Designing a minibinder against a DUF7344 protein

The starting design is an 80-residue minibinder that lays several strands and a loop against a largely helical surface. Its target is a DUF7344 domain-containing protein from Halobacteriales, possibly represented here by just one domain. All structures and outcomes below come from computation, and none has been measured.

Target sequence: MKNGVADGRADDSRAVPSPRDSESEAPPLSEDNLFDALSSKRGRYVLLALRRADGPVEIDDLVETVASWETGKPIDLVSQDHRKRVLTSLRHSQLPKLAMMGLIEYDETTVERDSYAEQADPYLDIAAARDQNVDL

Starting binder: RRRYPVTYEVISFDTARVFRNVNGEQVETDFTLVSGTLDEDDNTIAETYTDADGNTLTVYYKLDPDGDVTLIAAYVDDDR

A model of the two together, with the target as the first chain:
Amino acid sequence: MKNGVADGRADDSRAVPSPRDSESEAPPLSEDNLFDALSSKRGRYVLLALRRADGPVEIDDLVETVASWETGKPIDLVSQDHRKRVLTSLRHSQLPKLAMMGLIEYDETTVERDSYAEQADPYLDIAAARDQNVDL
Amino acid sequence: RRRYPVTYEVISFDTARVFRNVNGEQVETDFTLVSGTLDEDDNTIAETYTDADGNTLTVYYKLDPDGDVTLIAAYVDDDR
């Protein structure tokens, strides 16, 4: 179960009373891997959209959110061609990369946050604060 | 089978509409997405569509370093 290091603190409280920092959880992503995952604006938008939704998102809805944020336009003013380009890049570039790092999991129809996603959140907050099109 | 370049209109995420000249008539043909591949050696994405008659539309994109895609070309292969 969570049989991590027993360093003389109570098992149920983890040494710091942060219940999500147990040694049984996945180890932290390196900063290099985090920055690599976050190097793409479109990839950051994926992560932000999934965090806002708090659950699985249909890939078509994700594409519309990302395309809307990229252009600063409401969804109904974003062209079908632009939406298709976003979908194509997500399927072949951003989604596989983010999934490989354990930040998301996805299939042909849905995307959701995965076990490492919370590790990116502080860096996403910094990036989003500088981006006027994200409405978080 | 013969291959020729086309332009197309995106109808939805999985449907592209091509205007073709078939036996002297202009026709609209809707093609439905079947598959896509990325060639990592040259960062080229190829998406393959088919129509109801088994003709194919292949659309090529370059995967750009910033993560966007740029249309390179589109071709129809049919049995004319």

The binder's Val10, on strand 2, rests against target Gln80, Asp81 and Lys84, and its Phe13 reaches from a loop toward target Leu87. On strand 5, binder Ile45 meets target Thr88 and His92, while binder Glu47 pairs with target Lys84. Strand 6 presents Tyr61 to target Thr88 and Leu63 to target Ser93. On strand 7, the Gly67 backbone hydrogen-bonds to target Gln94, Asp68 forms salt bridges with target Arg42 and Arg85, and Val69 lies against target Arg85, Thr88 and Ser89.

Each candidate carries one binder mutation and is compared with the parent sequence, meaning the best design up to that point.

Candidate 1. Leu63Val shortens the strand 6 side chain that touches target Ser93. Predicted affinity is much lower, so the parent sequence stays. The valine finds no lasting contact, and binder Val69 loses target Thr88, although the binder's Gly67 backbone gains a hydrogen bond to target Arg42. Valine branches close to the backbone and probably cannot reach as leucine does.

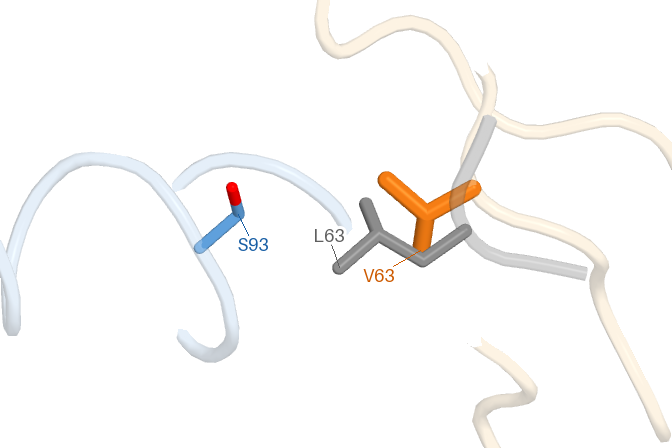
Leu63Val beside target Ser93, with the old side chain in gray, the new one in orange and the target in blue. Here and below, any dashes link polar atoms that lie close in one sampled model; only those that persist from model to model count as bonds in the text.

Candidate 2. Phe13Tyr adds a hydroxyl to the loop ring, which lies against target Asp60, Val63, Arg83 and Leu87 while its backbone hydrogen-bonds to target Lys84. The mutation is predicted to strengthen binding and enters the parent sequence. Tyrosine keeps these contacts and also leans on Lys84, though binder Val69 loses target Thr88. A ring with a polar tip may suit this mix of charged and hydrophobic neighbours, but no new hydrogen bond appears.

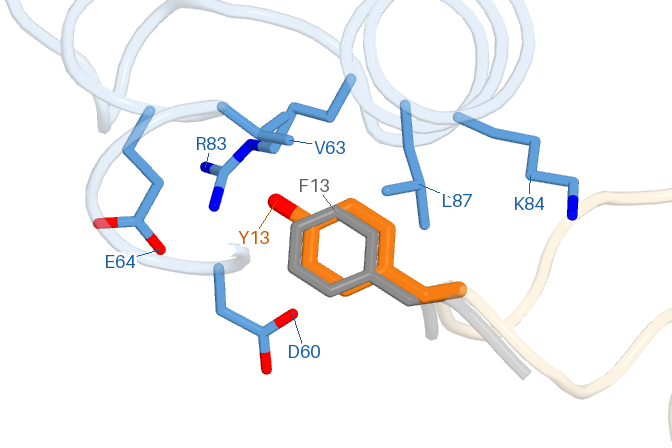
Phe13Tyr among target Asp60, Val63, Glu64, Arg83, Lys84 and Leu87.

Candidate 3. Leu63Trp puts a large double ring in place of the leucine against target Ser93. Predicted affinity falls sharply, and leucine is retained. Tryptophan still touches Ser93, and binder Glu47 gains a hydrogen bond to target His92. However, binder Val10 loses target Asp81, and binder Tyr13 loses its side-on contact with target Val63 and Lys84. The extra bulk may shift the binder enough to loosen distant contacts.

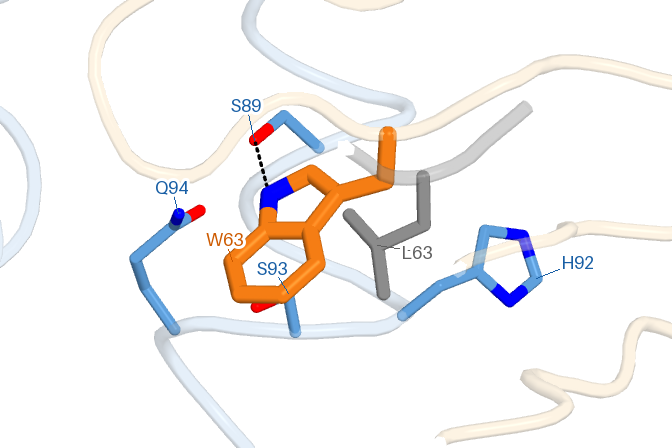
Leu63Trp with target Ser89, His92, Ser93 and Gln94.

Candidate 4. Tyr13Ala removes the ring that sits among target Asp60, Val63, Arg83, Lys84 and Leu87. This is predicted to weaken binding, so tyrosine stays. Alanine only grazes target Asp60, Lys84, Leu87 and Arg91. Binder Tyr49 gains a hydrogen bond to Lys84 and binder Val69 regains target Thr88, but these apparently cannot replace the surface that a ring covers.

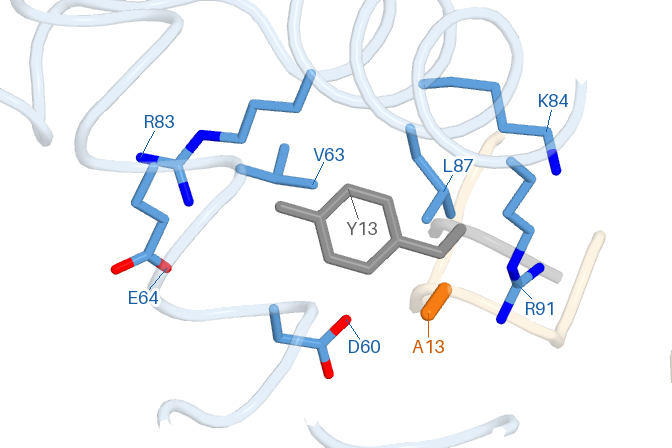
Tyr13Ala with target Asp60, Val63, Arg83, Lys84, Leu87 and Arg91.

Candidate 5. Leu63Phe offers target Ser93 a flat ring instead of leucine's branched chain. Binding is predicted to weaken greatly, and the mutation is dropped. The Ser93 contact survives, and binder Leu33, Glu47 and Val69 gain contacts with target Arg91, His92 and Thr88, respectively. Meanwhile binder Val10 leaves target Gln80 and Asp81, and binder Tyr13 leaves target Val63. With valine and both aromatics faring poorly, the position seems to require leucine's particular size and shape.

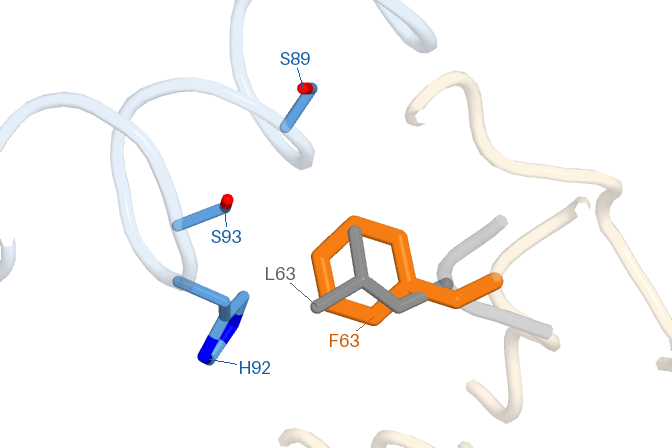
Leu63Phe beside target Ser89, His92 and Ser93.

Candidate 6. Tyr61Arg replaces the strand 6 ring resting on target Thr88 with a flexible, positive side chain. Predicted affinity is lower, and the parent sequence is unchanged. Arginine only brushes target Lys84 and Thr88. Binder Glu47 loses its hydrogen bond to Thr88, while binder Leu38 picks up target His92. Losing the flat face is a likely cost, and a positive charge near Lys84 may add to it.

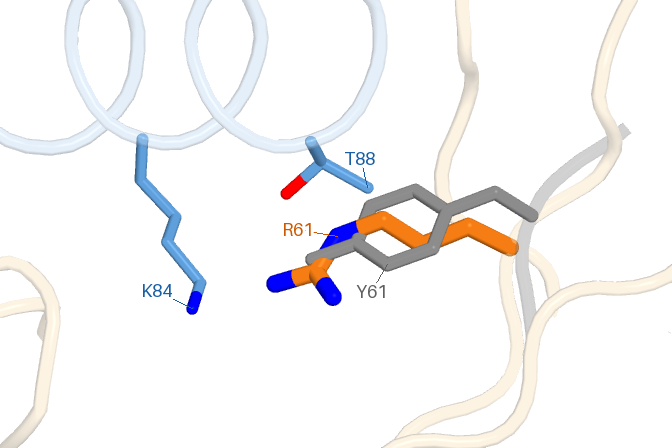
Tyr61Arg next to target Lys84 and Thr88.

Candidate 7. Ser12Ala takes the hydroxyl from a strand 2 residue that only skims target Gln80. The mutation is predicted to weaken binding and is not kept. Alanine skims Gln80 just as lightly, but neighbouring binder Tyr13 no longer leans on target Lys84. The residue's own contacts do not explain the result; serine may help position the adjoining loop.

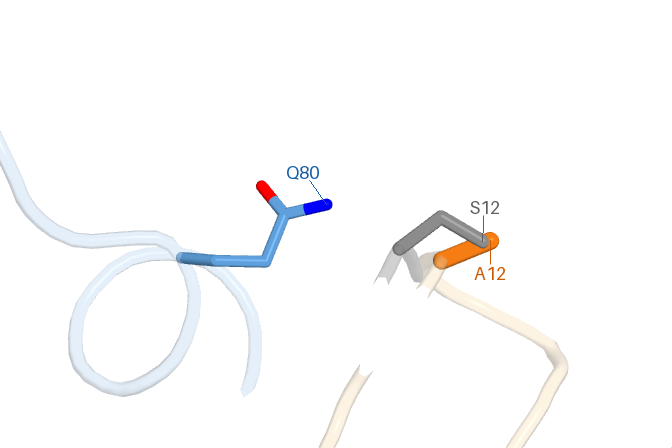
Ser12Ala near target Gln80.

Candidate 8. Glu47Asp shortens by one carbon the strand 5 acid that forms a salt bridge with target Lys84 and a hydrogen bond with target Thr88. Predicted affinity is higher, and this becomes the parent sequence. The aspartate changes partners, forming a salt bridge with target Arg91 and both touching and hydrogen-bonding to target His92. Binder Tyr8 now engages target Lys84, binder Glu9 meets target Gln80, and binder Val10 stops resting against Gln80 and Asp81. Binder Tyr13 also settles differently. The shorter acid seems to favor a shifted fit, so the benefit may be spread across the interface.

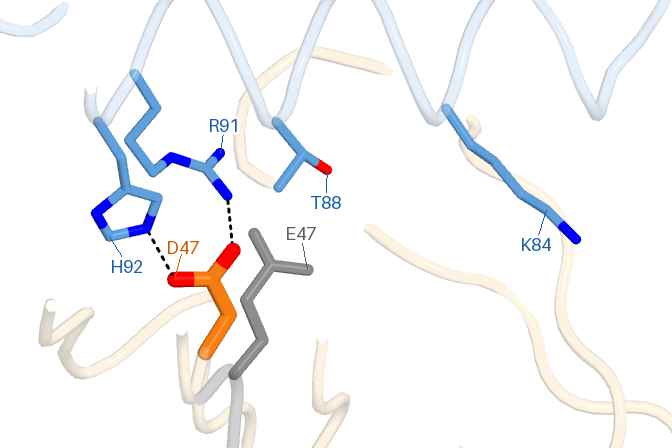
Glu47Asp with target Lys84, Thr88, Arg91 and His92.

Candidate 9. Tyr13His puts a smaller ring in the loop. In the current parent sequence, tyrosine lies against target Ile59, Leu87 and Arg91, with backbone hydrogen bonds to target Asp60 and Arg91. Predicted affinity is about the same, so tyrosine remains. Histidine preserves those bonds, touches target Ile59, Asp60 and Thr109, and hydrogen-bonds to the backbone of target Glu108. These new contacts plausibly offset the lost packing against Leu87 and Arg91.

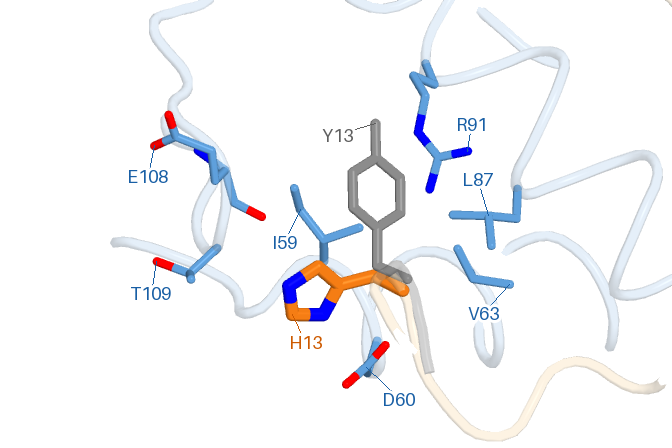
Tyr13His among target Ile59, Asp60, Leu87, Arg91, Glu108 and Thr109.

Candidate 10. Leu33Ala trims a strand 4 side chain that now rests against target Arg91. Predicted binding hardly changes, and the parent sequence stands. Alanine makes no persistent contact with the target. The leucine's contact therefore seems to contribute little, perhaps because binder Asp47 and Tyr13 already engage that arginine.

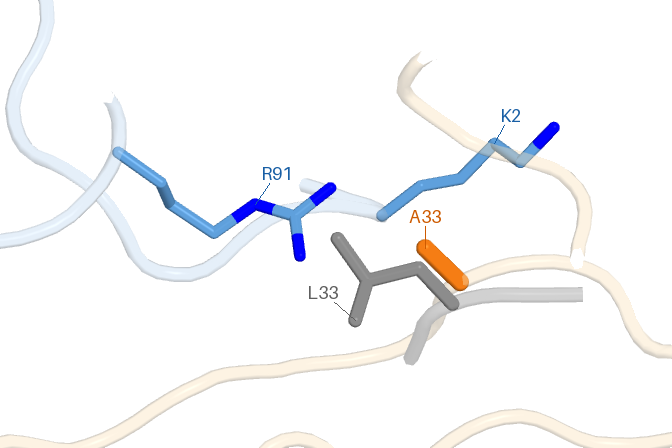
Leu33Ala with target Lys2 and Arg91.

Candidate 11. Tyr61Leu exchanges the ring over target Thr88 for a branched hydrophobic chain. It is predicted to weaken binding substantially and is set aside. Leucine still touches Thr88, and the binder's Gly67 backbone gains a hydrogen bond to target Ser89, so the contacts do not account for the drop. Together with the arginine result, it suggests that a flat ring matters here, whether for the interface or for the binder's own sheet.

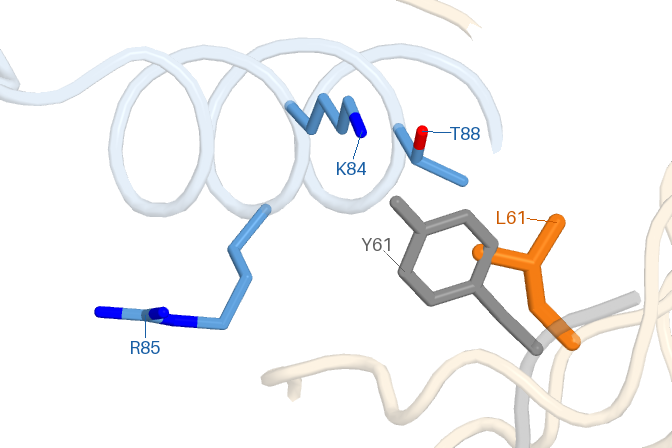
Tyr61Leu beside target Lys84, Arg85 and Thr88.

Candidate 12. Tyr13Asp places a small acid where the ring meets target Ile59, Leu87 and Arg91. Predicted affinity is far lower, so tyrosine is kept. Aspartate touches Leu87, forms a salt bridge with target Arg83 and makes a backbone hydrogen bond to target Lys84, but it sits close to the negative target Asp60. The pose shifts: binder Tyr8 and Glu9 lose their partners, while binder Val10 settles against target Gln80 and binder Gly67 bonds to target Ser89. Charge repulsion and the missing ring probably outweigh these gains.

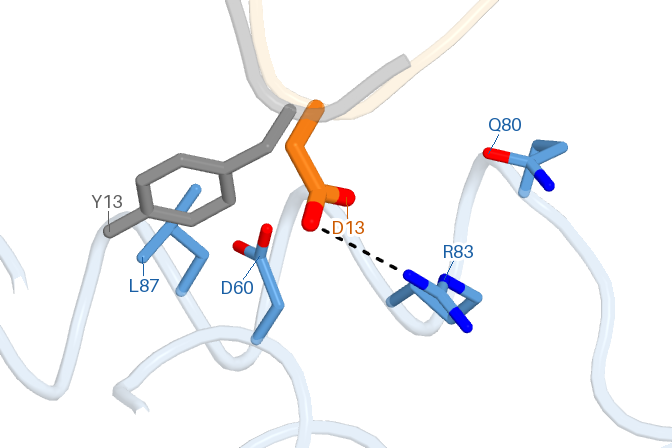
Tyr13Asp with target Asp60, Gln80, Arg83 and Leu87, the old binder being superimposed on the new pose.

Candidate 13. Tyr8Asp puts a negative charge on strand 2, where tyrosine leans on target Lys84 and makes a backbone hydrogen bond with it. The prediction is for much weaker binding, and the mutation is discarded. The binder cannot be placed reliably, so no new contacts can be described. An acid near lysine might look attractive, but aspartate lacks the ring's broad surface and generally favors strands less, either of which could matter.

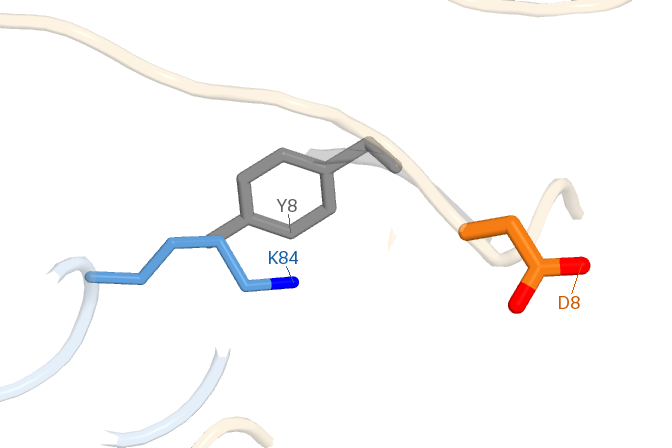
Tyr8Asp and target Lys84.

Candidate 14. Tyr8Leu substitutes an uncharged, hydrophobic chain for the same ring against target Lys84. Predicted affinity drops steeply, leaving tyrosine in place. Leucine holds no stable contact. Binder Glu9 loses target Gln80, and binder Val10 loses both its backbone bond to Gln80 and its contact with target Arg83, although binder Gly67 gains a bond to target Ser89. Since neither leucine nor aspartate substitutes, the ring probably helps hold this whole stretch of strand against the helix.

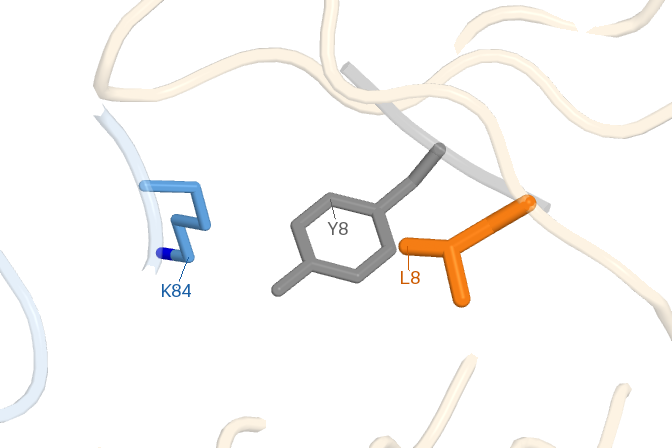
Tyr8Leu and target Lys84.

Candidate 15. Glu9Lys reverses the charge of the strand 2 residue touching target Gln80. Predicted affinity is essentially unchanged, and glutamate stays. Lysine makes the same contact. Glutamine is uncharged, so either long side chain can presumably rest against it.

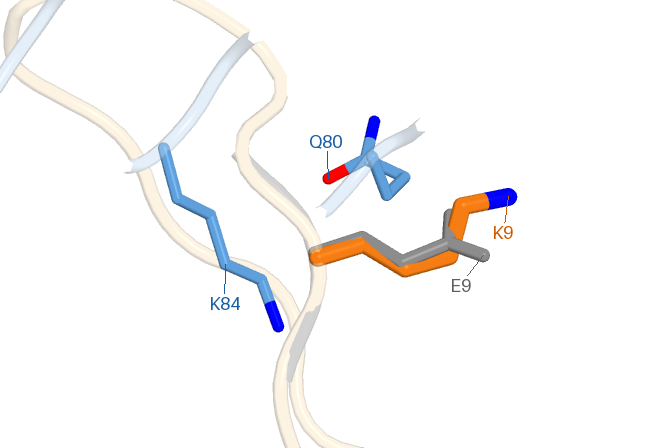
Glu9Lys near target Gln80 and Lys84.

Candidate 16. Leu33Val shortens the strand 4 side chain lying against target Arg91. The mutation is predicted to leave binding much as it was and is not carried forward. Valine makes only a glancing contact with Arg91. As with alanine, loosening this contact appears to cost little.

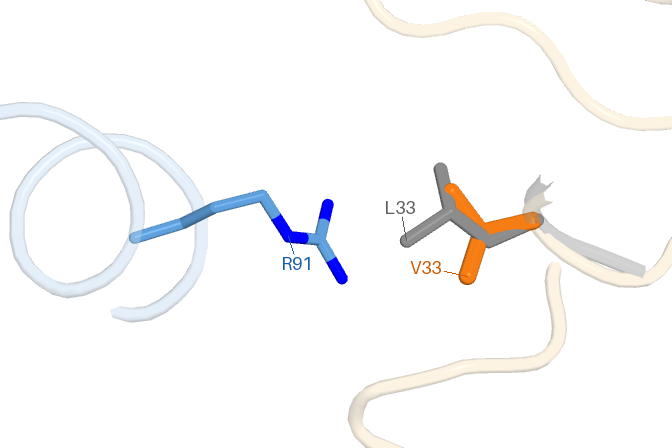
Leu33Val beside target Arg91.

Candidate 17. Tyr61His sets a smaller, more polar ring where tyrosine covers target Thr88. Predicted affinity holds about level, and the parent sequence is retained. Histidine keeps the Thr88 contact and binder Asp47 draws against target Arg91, while binder Leu63 loses target Ser93. Histidine's tolerance, unlike arginine or leucine, supports a preference for a flat ring. The result also suggests that touching Ser93 is not the whole reason Leu63 matters.

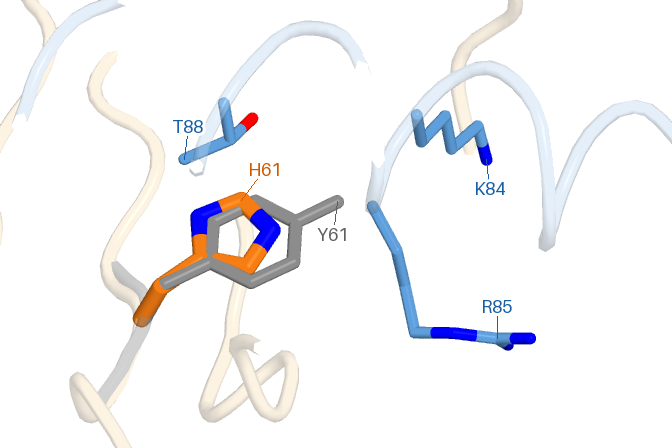
Tyr61His with target Lys84, Arg85 and Thr88.

The best design overall is candidate 8, which carries Phe13Tyr and Glu47Asp. Its predicted affinity is much higher than that of the starting design, and its interface is modelled with confidence.

Final binder: RRRYPVTYEVISYDTARVFRNVNGEQVETDFTLVSGTLDEDDNTIADTYTDADGNTLTVYYKLDPDGDVTLIAAYVDDDR

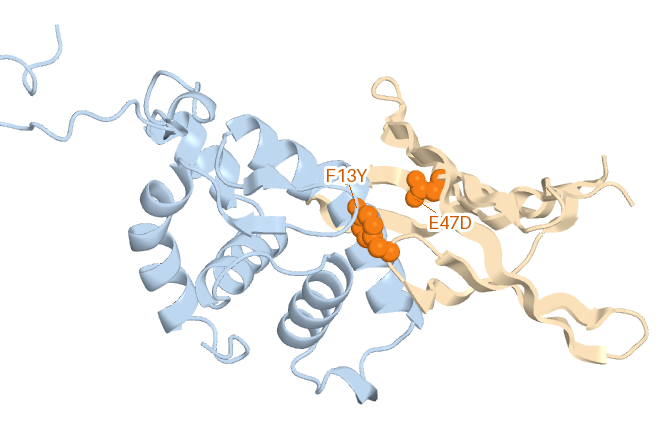
The final complex, with the target in pale blue, the binder in pale orange and the side chains of Phe13Tyr and Glu47Asp as orange spheres.

For this target, the predictions favor a binder that follows the helical surface from Gln80 to Gln94 with rings and a well-placed acid. On the binder, they favor tyrosine at 8 against target Lys84, tyrosine or histidine at 13 near target Ile59, and tyrosine or histidine at 61 over target Thr88. Position 47 does better with aspartate than glutamate, pairing with target Arg91 and His92. Position 63 prefers leucine, and position 12 prefers serine to alanine. Binder Val10, Ile45, Gly67, Asp68 and Val69 also line the interface, with Asp68 bridging to target Arg42 and Arg85, but their importance is untested. Positions 9 and 33 tolerate the mutations tried.

The predictions argue against removing the rings at binder positions 8, 13 and 61, against putting an acid close to target Asp60, and against making position 63 either shorter or aromatic.